Nanobody replacements against a TipAS antibiotic-recognition domain-containing protein

Target sequence: MDFKAFDTRKIDEYRKQAKEQWGQTPAWKEYEEKSKGRTKEDEKQLGNDIMQLFVEFGAMKEMDPASEEVQKQVAKLQQLITDTCYICTNEILFGLGQMYAAGGDFTTNIDAVGGEGTAVFSAEAIKIYCGK

Starting nanobody, numbered sequentially along the chain: QVQLQESGGGLVQAGGSLRLSCAASGISFFLFLIAWYRQTPGKQRERIAIIFLGGITKYVDSVKGRFTISRDDAKNTMYLQMNSLIPEDTAVYYCNLRFLLRPDGLEFWGRGTQVTVSS

Nothing here is measured: all structures and effects on binding are a model's predictions.

1. True or false: Phe52Trp would outperform the starting design in binding the target? Prediction: False, the two would roughly tie. In the binder's CDR2 loop, Phe52 rests against target Asp105, Thr108 and Asn109. Tryptophan keeps only Asn109 as the pose shifts, and binder Leu53 loses a backbone hydrogen bond. Added packing between binder Arg47 and target Asp105 may compensate. The starting design remains the current lead.

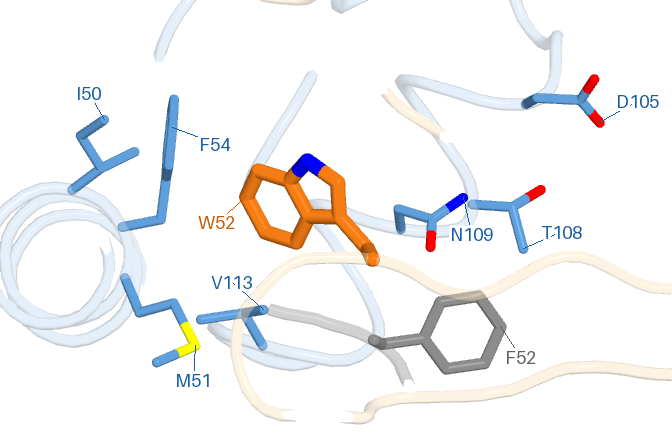
Phe52Trp near target Asp105, Thr108 and Asn109, with the old side chain gray, the new one orange and target residues blue. Each close-up shows one of several predicted models, with close polar atoms joined by dashes; some don't hold up in repeat predictions, and the text doesn't count them.

2. Is Leu31Val/Phe99Val likely to hurt the interaction? Prediction: Yes, severely. In CDR1, Val31 gains a contact with target Leu46, while Val99 in CDR3 still meets target Tyr31. However, the binder shifts, losing packing against target Trp28, Gly95 and Asp105. The smaller side chains may support the loops less well, though neither can be blamed alone.

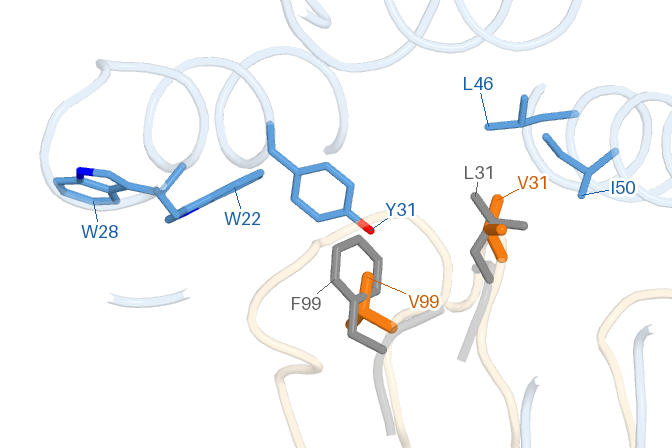
Leu31Val/Phe99Val near target Trp28, Tyr31 and Leu46.

3. Is Leu101Phe affinity-enhancing, affinity-reducing or neutral? Prediction: Neutral. This CDR3 position keeps its packing with target Ile81 and its backbone hydrogen bond to target Tyr86, and the ring also reaches target Ile50 and Cys85. Binder Phe52 and Leu53 each lose some packing, which may cancel the gain.

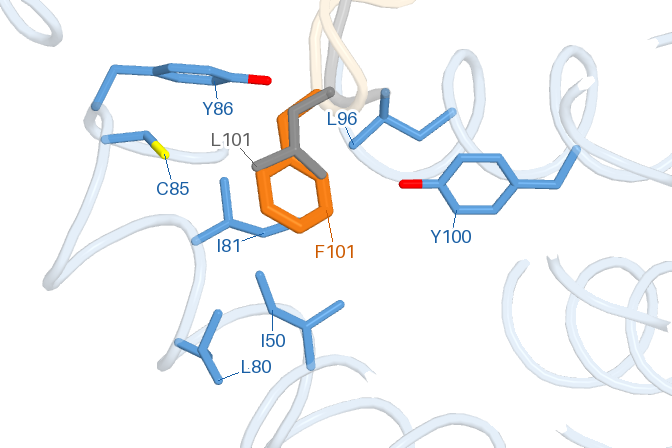
Leu101Phe among target Ile50, Ile81, Cys85 and Tyr86.

4. True or false: Arg98Ser would outperform the current lead? Prediction: False, it would underperform. Arg98 in CDR3 forms a salt bridge with target Asp105 and lies against target Phe106. Serine, short and uncharged, does neither and only grazes target Arg15 in a shifted pose. Both charge and reach probably matter here.

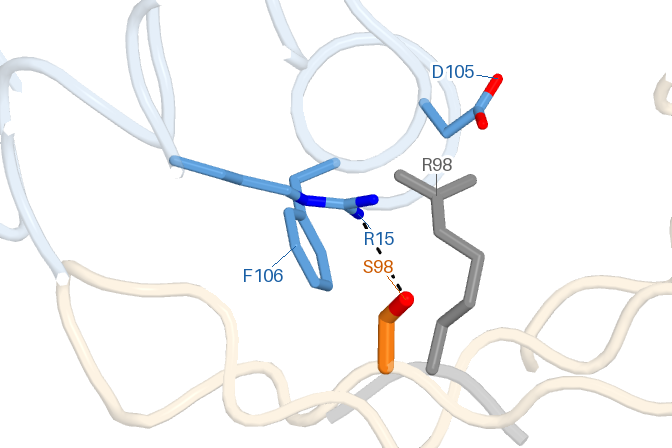
Arg98Ser near target Arg15, Asp105 and Phe106.

5. Is Phe52Ile/Arg102His likely to hurt the interaction? Prediction: No, it probably stays about the same. Binder Ile52 keeps target Asn109 but gives up Asp105 and Thr108. In CDR3, Arg102 only brushes target Leu96 and Met99, whereas histidine settles against the rings of target Trp22 and Tyr86. The replacements may offset each other, or both may matter little.

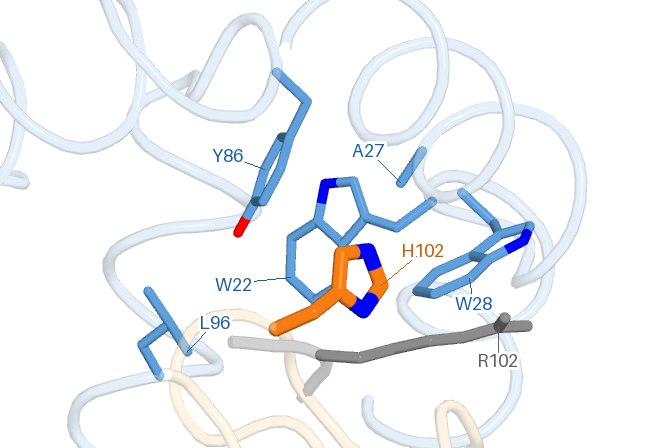
Arg102His near target Trp22, Tyr86 and Leu96.

6. Is Phe99Tyr affinity-enhancing, affinity-reducing or neutral? Prediction: Affinity-reducing. Either ring meets target Tyr31, but binder Ile27 loses target Trp28, and binder Arg98 comes close to target Arg15, another positive charge. Accommodating the hydroxyl may cost more than the new packing by binder Ser28 and Arg102 returns.

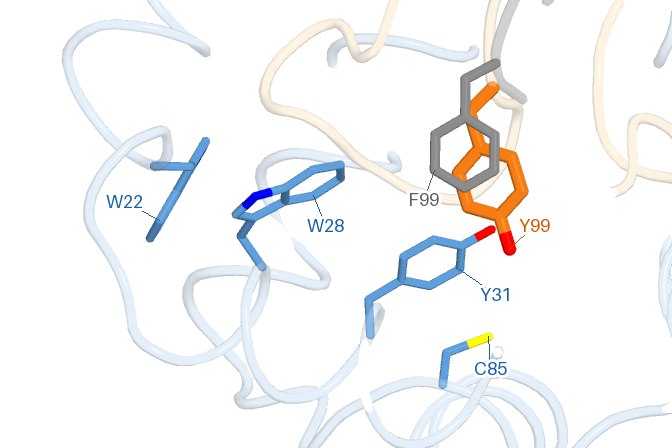
Phe99Tyr beside target Trp22, Trp28 and Tyr31.

7. True or false: Phe52Leu/Leu100Pro would outperform the current lead? Prediction: True, it would. Binder Leu52 retains only target Asn109. In CDR3, Pro100 keeps leucine's contact with target Phe106 and adds a backbone hydrogen bond to target Tyr100, while binder Phe108 gains target Trp28. Proline may hold the loop in a useful shape, but this step cannot divide the credit. The variant becomes the current lead.

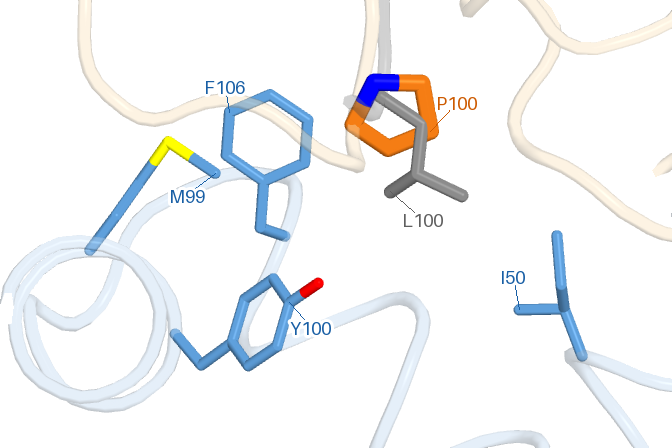
Leu100Pro beside target Tyr100 and Phe106.

8. Is Ile27Leu/Ile50Phe likely to hurt the interaction? Prediction: Yes, badly. Ile27 in CDR1 touches target Trp28, and Ile50 in CDR2 touches target Asp105. Neither new side chain finds a lasting partner, and binder Ser28 loses its hydrogen bond to target Glu43. Isoleucine's branched shape may matter at one site or both.

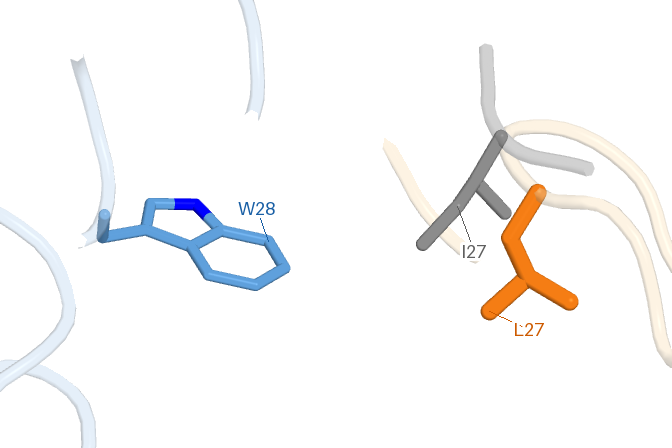
Ile27Leu near target Trp28.

9. Is Leu52Lys affinity-enhancing, affinity-reducing or neutral? Prediction: Strongly affinity-reducing. Binder Leu52 sits against target Asn109, but the lysine variant cannot be placed reliably, so its contacts are unknown. A charge may be poorly tolerated where a hydrophobic side chain has been.

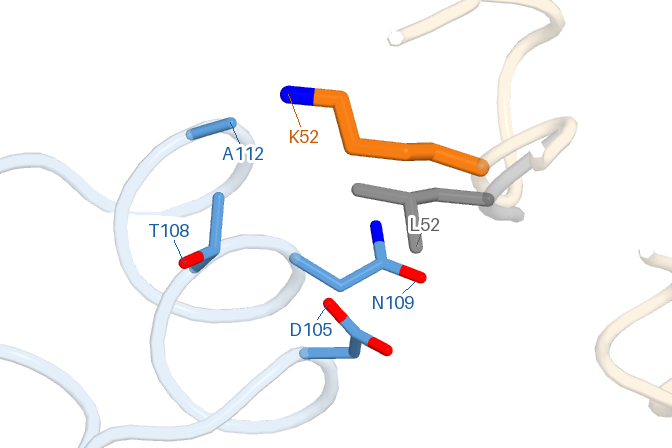
Leu52Lys overlaid on the earlier pose, near target Asp105, Thr108 and Asn109.

10. True or false: Leu52Phe would outperform the current lead? Prediction: False, it would underperform. Restoring the ring recovers target Asp105 and Thr108 alongside Asn109, so the contacts do not explain the decline. The reversal does isolate position 52: with Pro100 present in the binder, leucine is favored over phenylalanine despite touching less of the target.

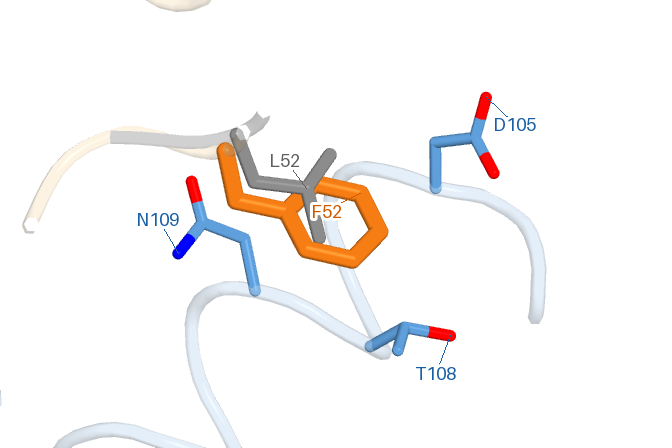
Leu52Phe beside target Asp105, Thr108 and Asn109.

11. Is Leu53Ile likely to hurt the interaction? Prediction: Yes, greatly. This CDR2 position keeps its backbone hydrogen bond to target Asn109, but the pose moves. Backbone hydrogen bonds to target Lys40 and Tyr100 disappear, and binder Ile50 leaves target Asp105. Branching closer to the backbone may disturb how the binder sits.

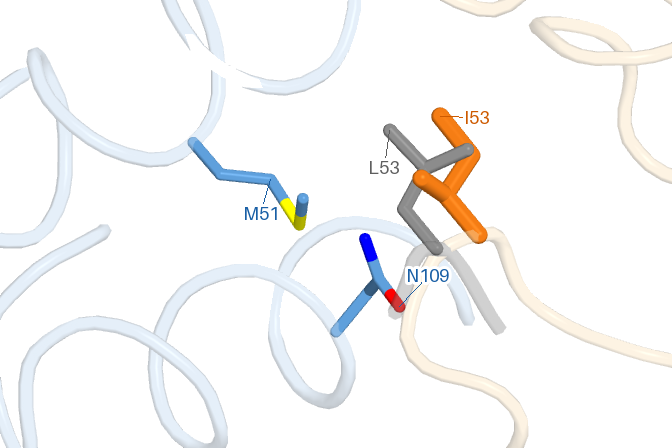
Leu53Ile near target Met51 and Asn109.

12. Is Arg102Val/Pro103Trp affinity-enhancing, affinity-reducing or neutral? Prediction: Strongly affinity-reducing. In the current lead's CDR3, Arg102 meets target Ala27 and Tyr86, while Pro103 nestles against target Ile92, Gly95 and Leu96. The variant has no dependable pose. Tryptophan may be too bulky for proline's place, although valine could also contribute.

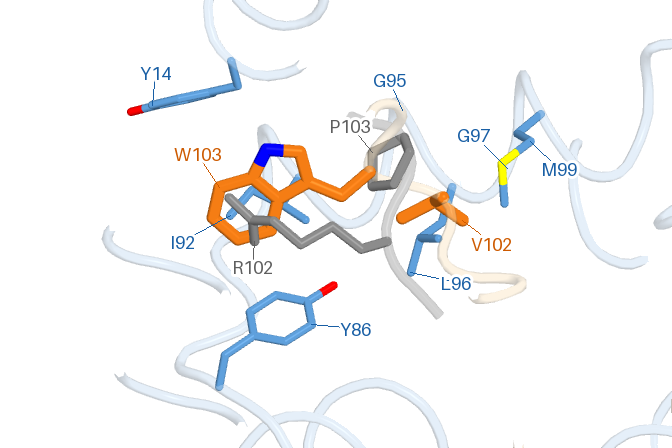
Arg102Val/Pro103Trp overlaid on the earlier pose, near target Tyr86, Ile92, Gly95 and Leu96.

13. True or false: Ile50Tyr would outperform the current lead? Prediction: False, it would fall far behind. Binder position 50 loses target Asp105 without gaining a steady partner, and hydrogen bonds to target Glu43 and Lys40 vanish. Together with step 8, this suggests that an aromatic ring fits poorly here.

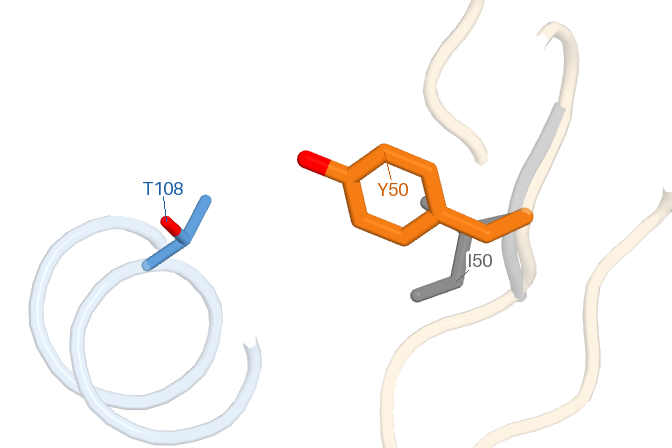
Ile50Tyr near target Thr108, with the old binder overlaid on the new pose.

14. Is Phe30Tyr likely to hurt the interaction? Prediction: No, it should actually help. Both rings at this CDR1 position lie against target Glu43 and Lys44, though the pose shifts. A hydroxyl may suit those charged neighbors, but no new contact accounts for the gain. Tyr30 is carried into the current lead.

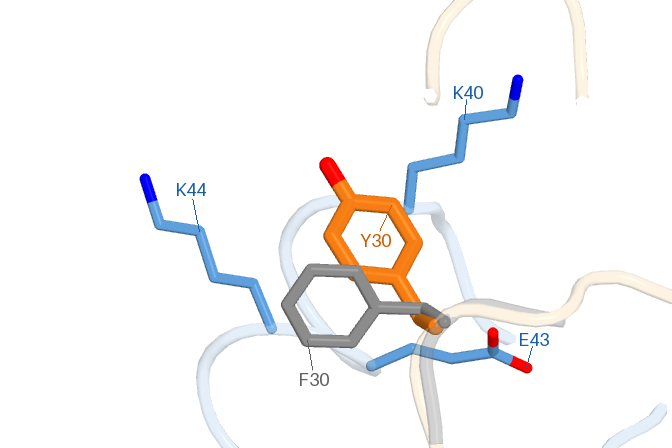
Phe30Tyr beside target Lys40, Glu43 and Lys44.

15. Is Leu53Ile/Asp104Gly affinity-enhancing, affinity-reducing or neutral? Prediction: Strongly affinity-reducing. The binder moves, and position 53 loses its backbone hydrogen bond, merely skimming target Gly47 and Asn109. Position 104 in CDR3 makes only glancing contact before and after. Given step 11, Leu53Ile could be enough to explain the decline.

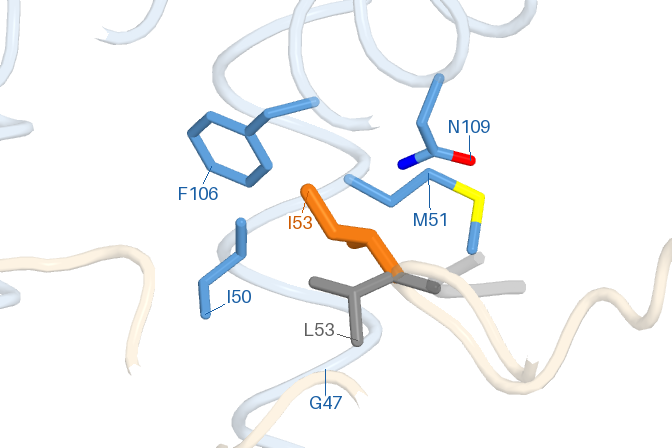
Leu53Ile near target Gly47, Met51 and Asn109.

16. True or false: Leu52Asp/Gly105Glu would outperform the current lead? Prediction: False, it would do far worse. Binder Leu52 contacts target Asn109, and Gly105 in CDR3 hardly reaches target Arg15. The variant yields no trustworthy pose. As in step 9, charge at position 52 is a plausible cause, though the glutamate's effect is not separated.

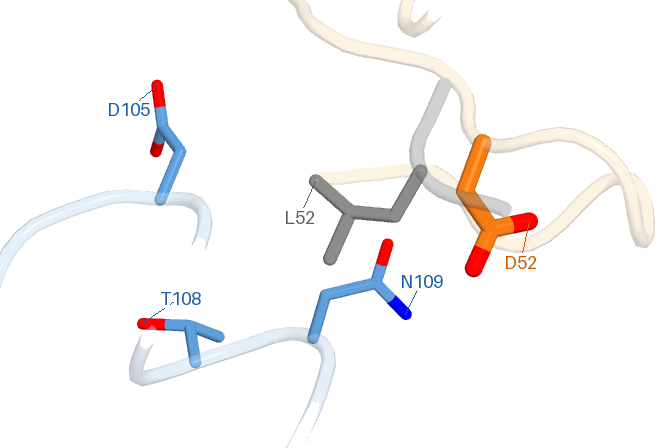
Leu52Asp overlaid on the earlier pose, near target Asp105, Thr108 and Asn109.

17. Is Arg102Met likely to hurt the interaction? Prediction: No, it should help. Methionine keeps arginine's contacts with target Ala27 and Tyr86 and adds target Trp22 and Trp28. Its flexible, uncharged chain probably suits these aromatic surroundings better. As the pose adjusts, binder Ile27 gains target Tyr31 and binder Asp104 gains target Trp22, while binder Val2 leaves target Trp28. Met102 joins the current lead.

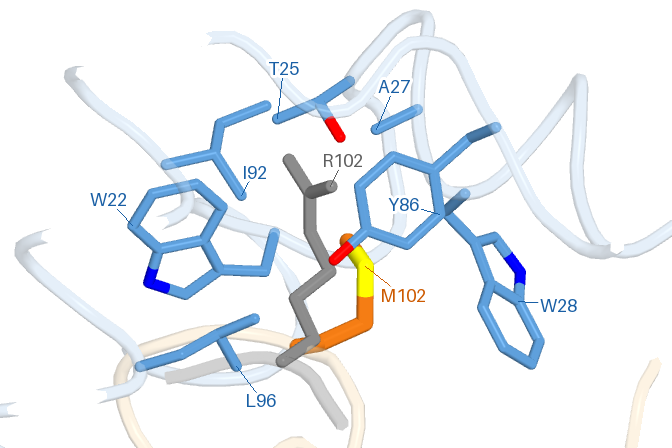
Arg102Met among target Trp22, Ala27, Trp28 and Tyr86.

18. Is Asp104Pro/Leu106Phe affinity-enhancing, affinity-reducing or neutral? Prediction: Neutral. In CDR3, position 104 trades target Trp22 for Tyr14, Gly95, Leu96 and Met99, while position 106 stays on target Trp28. The shifted pose adds other packing but costs binder Asp73 its backbone hydrogen bond and trims the contacts of binder Met102 and Pro103. Gains and losses appear to balance, and the current lead stands.

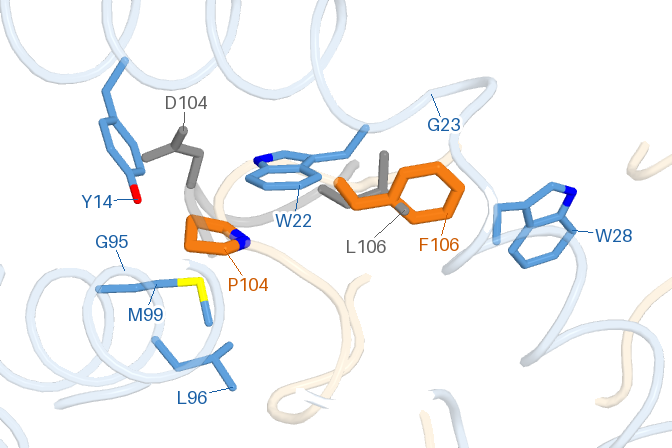
Asp104Pro/Leu106Phe near target Tyr14, Trp22, Trp28 and Met99.

The best design overall carries Phe30Tyr/Phe52Leu/Leu100Pro/Arg102Met and is predicted to bind far better than the start, with a confidently modelled interface.

Its sequence: QVQLQESGGGLVQAGGSLRLSCAASGISFYLFLIAWYRQTPGKQRERIAIILLGGITKYVDSVKGRFTISRDDAKNTMYLQMNSLIPEDTAVYYCNLRFPLMPDGLEFWGRGTQVTVSS

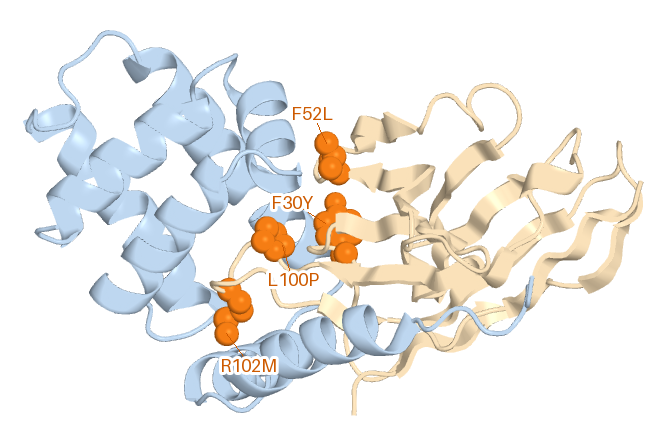
The whole final complex, with the target pale blue, the binder pale orange and side chains that differ from the start as orange spheres.

Against this target, the predictions favor a largely hydrophobic CDR3 anchored by Arg98, whose long, positive side chain pairs with target Asp105, as does framework Arg47. Binder Phe99 and Met102 supply nonpolar surface to the target's aromatic residues, Pro100 meets target Tyr100 and Phe106, and compact Pro103 fits against target Ile92, Gly95 and Leu96. Binder position 101 accepts leucine or phenylalanine.

In CDR2, they favor specific aliphatic shapes near target Asp105 and Asn109: isoleucine at 50 and leucine at 52 and 53. In CDR1, they favor Tyr30 beside target Glu43 and Lys44, with binder Ile27 on target Trp28 and binder Ser28 hydrogen-bonded to target Glu43.

The predictions argue against giving the binder a charge at 52, an aromatic ring at 50, isoleucine at 53, serine at 98 or tyrosine at 99. Extra contacts alone do not ensure better predicted binding, so judge each replacement by what happens across the whole interface.